User: The target is mouse 5-hydroxyisourate hydrolase.

Target sequence: MATESSPLTTHVLDTASGLPAQGLCLRLSRLEAPCQQWMELRTSYTNLDGRCPGLLTPSQIKPGTYKLFFDTERYWKERGQESFYPYVEVVFTITKETQKFHVPLLLSPWSYTTYRGS

Starting binder: GRYIIDVRREGDQIVLTIREADSEEPLMMVHAPRDISPAAARELLRDARHRLRVARRHGFRFRPLQ

Structure prediction before any mutation:
């Protein structure tokens, strides 16, 4: 899959089940300079491996501030679980269009963890 | 290795920042409700290595910018 070379990747684990989080809705947005408003670029759902291939293509990458919105409350409600956070957002800045970013998320109903790899 | 855990309050939540003792860069950030019980807090801390191991097994890489 050419998506393994994508400039932006994510991987979500459901720590309550110990398995990748399948079916979690993600929304990728970029901050628009003159309006200071978020422009949604893509809506996607995590697959069986807890990943979203093709979140951002090499032709779409630009320096700027991005946001990954994780619809975690919906994810837990569909599984009959109450949860503390209505959603999770990770905001990051891309300064070089040649770099790759990986945004992992570990989910529990009442907690979430972000993790620095490498 | 030795880990250092810093605790910070943010509104209705706490943030636990875990880093290696000889590094200033965060390795992991855990978010939980501000009124978490001592037992639940101990569980989160006990699970820190497990969460890291699970993330590495599934190929996690993360470069946080908050």
């Amino acid at each position: 899959m050419a998506t393994e070379s994508s400039p932006l990747t994510t991987h979500v684990l459901d720590t309550a089940s110990g398995l990748p989080a399948q079916g979690l809705c993600l929304r990728l947005s970029r901050l628009e300079a003159p309006c200071q408003q978020w422009m949604e670029l893509r809506t996607s759902y995590t697959n069986l491996d807890g990943r979203c291939p093709g979140l951002l293509t090499p032709s779409q990458i630009k320096p700027g501030t991005y946001k990954l919105f994780f619809d975690t409350e919906r994810y837990w409600k569909e599984r009959g679980q109450e949860s503390f956070y209505p959603y999770v957002e990770v905001v990051f800045t891309i300064t070089k269009e040649t770099q790759k970013f990986h945004v992992p998320l570990l989910l529990s109903p009442w907690s979430y963890t972000t993790y620095r790899g490498s | 290795g030795r880990y250092i855990i810093d605790v910070r309050r943010e509104g209705d939540q706490i943030v636990l920042t875990i880093r290696e003792a000889d590094s200033e860069e965060p390795l992991m950030m855990v978010h939980a409700p501000r009124d978490i019980s001592p037992a639940a807090a101990r569980e989160l801390l006990r699970d820190a290595r497990h969460r890291l191991r699970v993330a590495r097994r599934h190929g996690f890489r993360f470069r946080p910018l908050q």

All structures and binding effects discussed here are computed predictions, not measurements.

What happens with the binder replacements Asp12Asn and Gln13Glu?

Reply: The binder's loop residue Asp12 grazes target Phe84, and Gln13, in strand 2, hydrogen-bonds to target Tyr85. The mutant performs about like the starting design in silico, so that design remains the baseline. Both contacts persist, probably because each replacement preserves size and hydrogen-bonding ability.

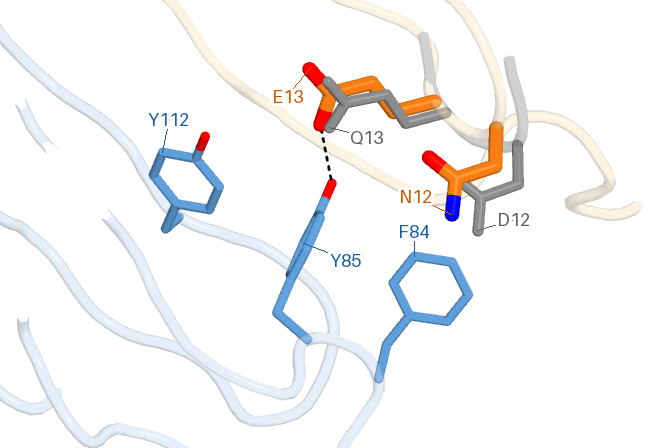
Gln13Glu and Asp12Asn near target Phe84, Tyr85 and Tyr112, with old side chains gray, new ones orange and target residues blue. These views use one predicted model apiece and draw its polar contacts as dashes; the text goes by what most predictions agree on, which may be fewer bonds.

User: What about Val30Met, Phe60Tyr, Arg61Lys and Leu65Ile?

Reply: Val30, in strand 3, rests against target Thr113. In the binder's tail, Phe60 nestles among target His11, Val12, Leu13, Pro104, Leu106 and Tyr115, Arg61's backbone hydrogen-bonds to target His102, and Leu65 skims target Val91 and Phe92. This combination is predicted to impair binding. No reliable pose emerges, leaving the cause unclear.

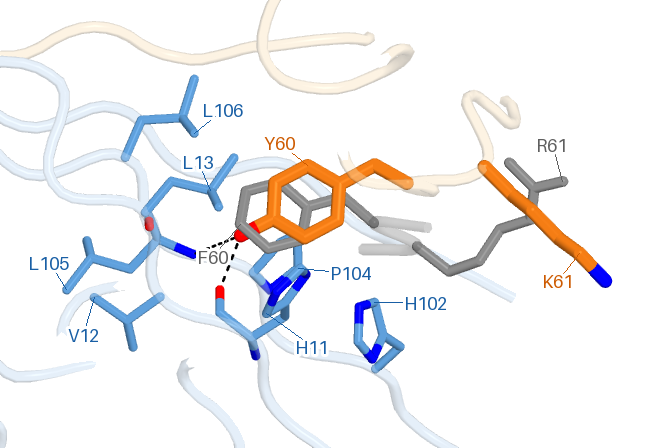
Phe60Tyr and Arg61Lys, with target residues including His11, Leu13 and His102.

User: And Gln13Glu, Val30His, His58Gln and Phe60Tyr?

Reply: His58, in the binder's helix, leans on target Leu13, as does Phe60; Gln13 and Val30 meet target Tyr85 and Thr113. Predicted binding is essentially unchanged. Glu13 keeps its bond, while His30 and Tyr60 hydrogen-bond to target Thr113 and His11, respectively. Reduced packing on target Leu13 and lost backbone bonds may offset those gains.

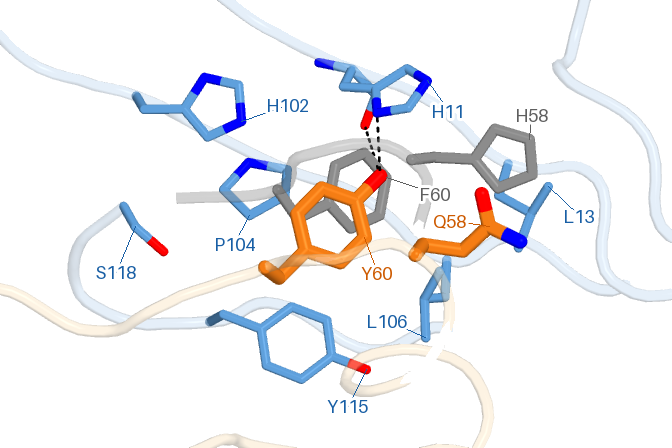
Phe60Tyr and His58Gln, with target His11, Leu13, Pro104 and Tyr115.

User: How do Met29Glu, Val30His, Leu52Val and Phe60Tyr fare?

Reply: Met29, beside Val30 in strand 3, pairs backbone to backbone with target Thr114. Helix residue Leu52, like Phe60, touches target Tyr115. In silico, the mutant roughly matches the baseline. Glu29 retains the pairing, which needs no particular side chain. His30 and Tyr60 again add hydrogen bonds, perhaps balanced by the shorter Val52 losing contact and binder Glu25 losing its salt bridge to target Arg116.

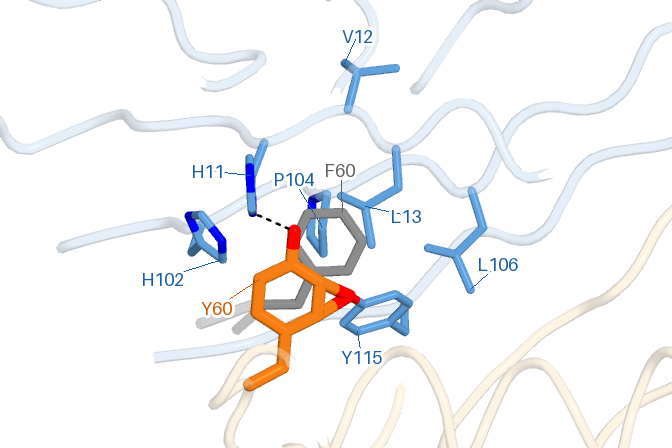
Phe60Tyr, with target His11, Leu13, Pro104 and Tyr115.

User: What do His58Arg and Arg61Lys do?

Reply: The original residues contact target Leu13 and His102, respectively. Little change in binding is predicted, and the baseline stays. The pose shifts and both contacts disappear, but binder Ile36, Ala40 and Leu44 settle against target Trp110, possibly compensating through nonpolar packing.

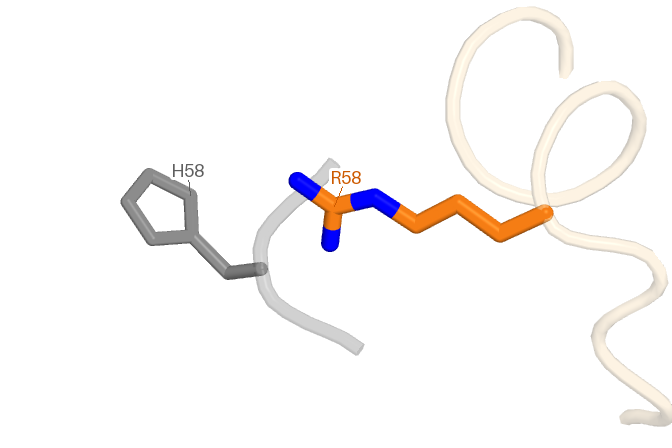
His58Arg, with the old binder superimposed on the new pose.

User: What about Gln13Val, Ala32Leu, Pro33Tyr and Arg61Tyr?

Reply: Gln13 and the backbone of Ala32 hydrogen-bond to target Tyr85. Pro33, following Ala32 in strand 3, lies against target Phe84 and Trp110, and Arg61 meets target His102. The mutant underperforms severely in silico and has no dependable pose. Removing a polar partner and adding bulk near those aromatic rings may spoil the fit, though no replacement is isolated.

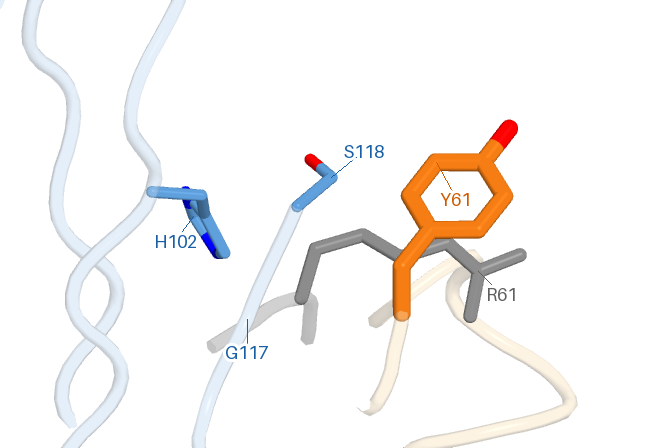
Arg61Tyr, with target His102, Gly117 and Ser118.

User: And Met29Glu with Val30Glu?

Reply: These strand residues contact target Thr114 and Thr113, respectively. Together, the replacements are predicted to impair binding greatly, and the binder cannot be placed confidently. Since Glu29 is tolerated alongside His30, the likelier problem is a charge against target Thr113, or two adjacent acids.

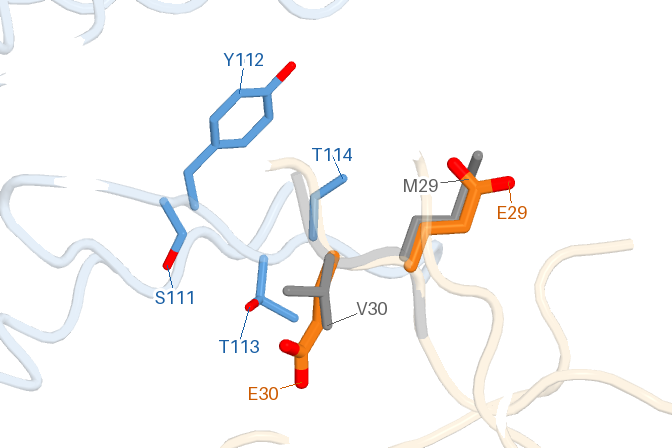
Met29Glu and Val30Glu, with target Ser111 through Thr114.

User: How about Leu27Val, Met29Tyr, His31Tyr and Arg61Tyr?

Reply: Along strand 3, Leu27, Met29 and His31 pair with the backbones of target Arg116, Thr114 and Tyr112; Arg61 meets target His102. This mutant underperforms the baseline in silico. Bulky tyrosines might disturb the strand pairing, but without a trustworthy pose that is conjecture.

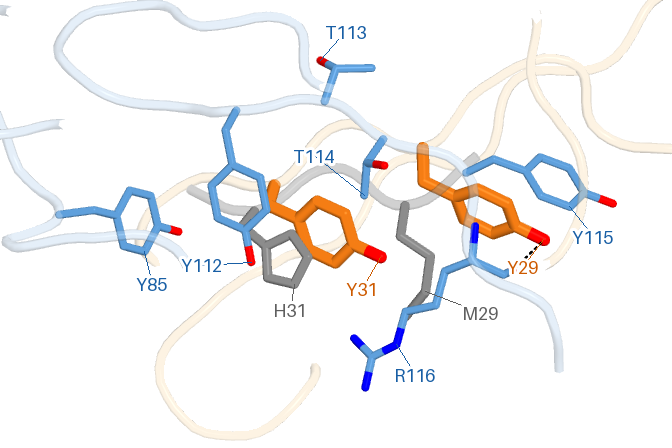
His31Tyr and Met29Tyr, with target Tyr85 and Tyr112 through Arg116.

User: What follows from His31Leu and Gly59Gln?

Reply: Besides its backbone bonds, His31 uses its side chain to hydrogen-bond and pack with target Tyr112. Loop residue Gly59 brushes target His11 and Arg51. The pair is predicted to impair binding, with no clear pose. Leucine cannot supply histidine's polar contact, and losing glycine may strain the loop; either could matter.

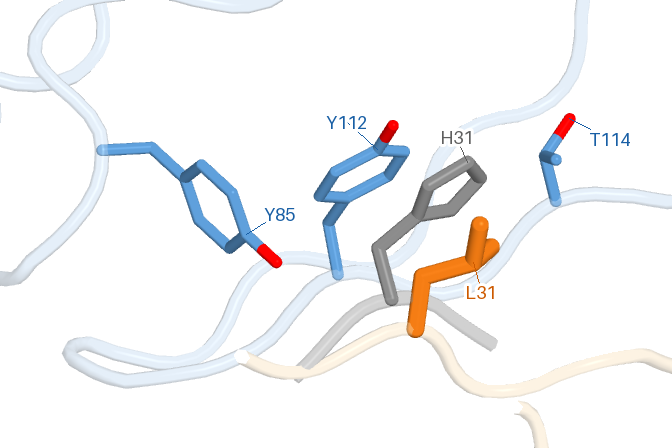
His31Leu, with target Tyr85, Tyr112 and Thr114.

User: What about Gln13Glu, Phe60Tyr, Arg61Lys and Arg63Ile?

Reply: Gln13 bonds to target Tyr85, and Phe60 occupies the patch around target Pro104. Arg61 bonds to target His102, which tail residue Arg63 only grazes. The mutant outperforms the baseline in silico and replaces it. Glu13 keeps its bond and binder Leu44 gains contact with target Ser111, yet Tyr60 and Lys61 have no stable partners. Ile63, the only replacement not seen before, just brushes target His102 and Arg116. These contacts do not readily explain the gain.

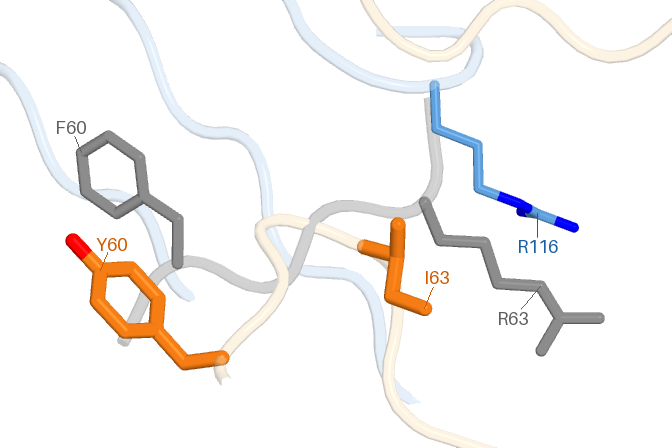
Phe60Tyr and Arg63Ile with target Arg116, the old binder overlaid on the new pose.

User: And Asp12Asn, Thr17Ser and Met29Glu?

Reply: Asp12 skims target Phe84, Thr17 in strand 2 has no lasting target contact, and Met29 pairs with target Thr114. These replacements are predicted to improve binding, and all three join the baseline. The contacts stay the same, so they offer no explanation.

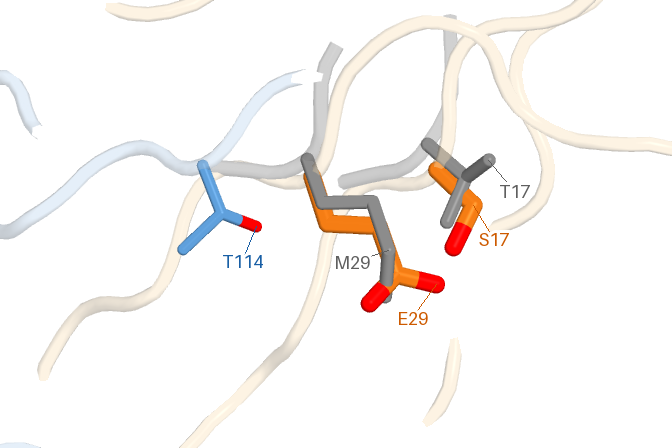
Met29Glu and Thr17Ser, with target Thr114.

User: How do Val30Met, Ala48Leu and Leu65Ile fare?

Reply: Val30 sits against target Thr113, while helix residue Ala48 and tail residue Leu65 lack steady partners in this baseline. In silico, the mutant underperforms by a wide margin. Met30 keeps its contact and Ile65 reaches target Thr114 through Arg116, but binder His31 loses its backbone bond to target Ser111. Added bulk may distort the strand pairing. Val30Met and Leu65Ile also appear together in an earlier unfavorable mutant, so both are suspect.

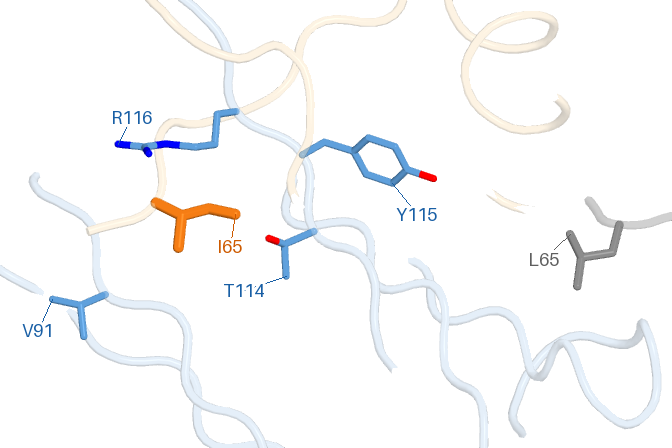
Leu65Ile with target Val91 and Thr114 through Arg116, the old binder overlaid on the new pose.

User: What do Tyr60Lys and Phe62Leu do?

Reply: Tyr60 now lightly touches target His102 and Pro104, and nearby Phe62 has no consistent contact. The mutant outperforms in silico and becomes the baseline. The pose shifts: Lys60 has no steady partner, while binder Leu62 and Arg51 pack against target Tyr115, Lys61's backbone bonds to target Ser118, and Ile63 rests on target Arg116. Shedding two large rings may let the tail lie closer along the target's end.

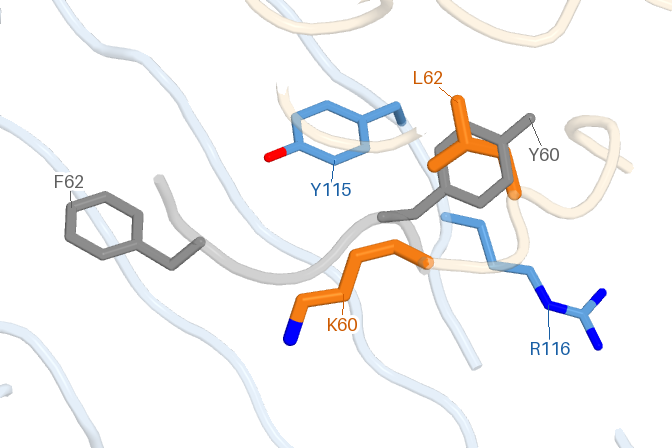
Phe62Leu and Tyr60Lys with target Tyr115 and Arg116, the old binder overlaid on the new pose.

User: And Met28Asn with Ile63Arg?

Reply: Met28, in strand 3, lies across target Thr113 and Tyr115. Ile63 packs against target Arg116 and Ser118 and pairs with the former's backbone. The replacements are predicted to impair binding sharply, leaving no reliable pose. Short, polar asparagine probably sacrifices packing. Arg63 might repel target Arg116 in this arrangement, although the starting design accommodates it.

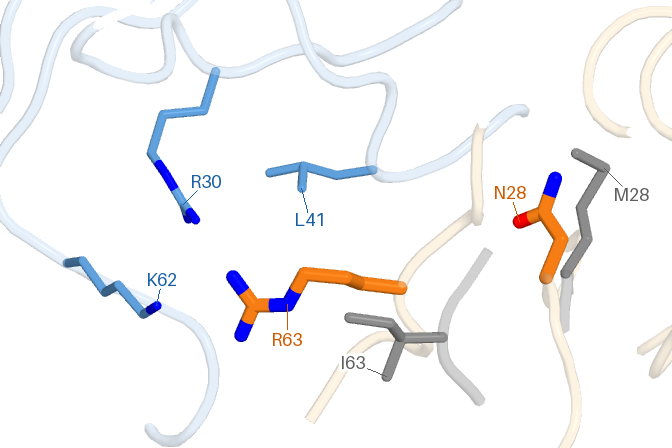
Ile63Arg and Met28Asn with target Arg30, Leu41 and Lys62, the old binder overlaid on the new pose.

User: What about Glu13Trp, Ala32Val and Gln66Tyr?

Reply: Glu13 and Ala32's backbone both hydrogen-bond to target Tyr85, and terminal Gln66 bonds to the backbone of target Thr93. This mutant heavily underperforms in silico, with no convincing pose. As in the earlier mutant altering positions 13 and 32, lost hydrogen bonding or crowding near target Tyr85 is plausible, though Gln66Tyr may contribute.

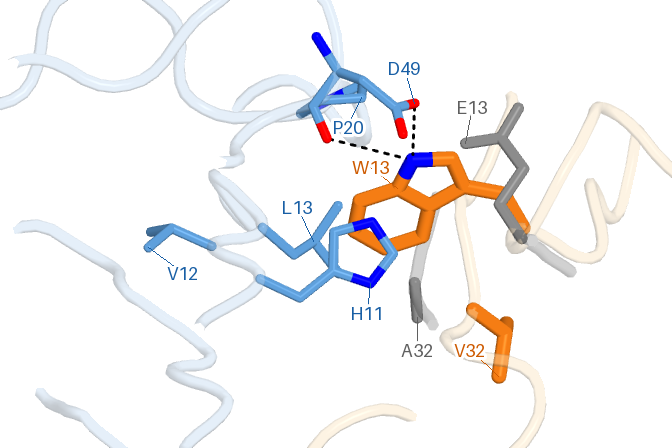
Glu13Trp and Ala32Val with target His11, Leu13, Pro20 and Asp49, the old binder overlaid on the new pose.

User: Which design is best overall, and what does this target want?

Reply: The best design in silico is: GRYIIDVRREGNEIVLSIREADSEEPLMEVHAPRDISPAAARELLRDARHRLRVARRHGKKLIPLQ

It carries Asp12Asn, Gln13Glu, Thr17Ser, Met29Glu, Phe60Lys, Arg61Lys, Phe62Leu and Arg63Ile. Together they are predicted to improve binding greatly over the start, with moderate confidence in the modelled interface.

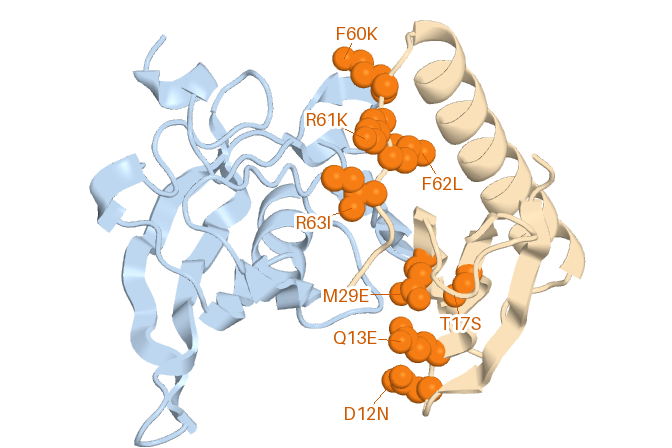
The final complex, with the target pale blue, the binder pale orange and side chains differing from the start as orange spheres.

The predictions favor a binder strand whose positions 29 and 31 pair with the backbones of target Thr114 and Tyr112. Position 29 accepts methionine or glutamate, while histidine at 31 offers both packing and hydrogen bonding. Nonpolar Met28 and compact Val30 cover target Thr113, with histidine also tolerated at 30. Around target Phe84, Tyr85 and Trp110, the favored designs keep glutamine or glutamate at 13, a small Ala32 and Pro33. In the tail, the predictions favor aliphatic side chains at 62 and 63 against target Tyr115 and Arg116, and position 60 need not be aromatic.

They disfavor glutamate or methionine at 30, replacing His31 with leucine or tyrosine, a short polar residue at 28, and nonpolar residues at 13 combined with extra bulk at 32. Because every mutant combines replacements, each of these preferences is an inference.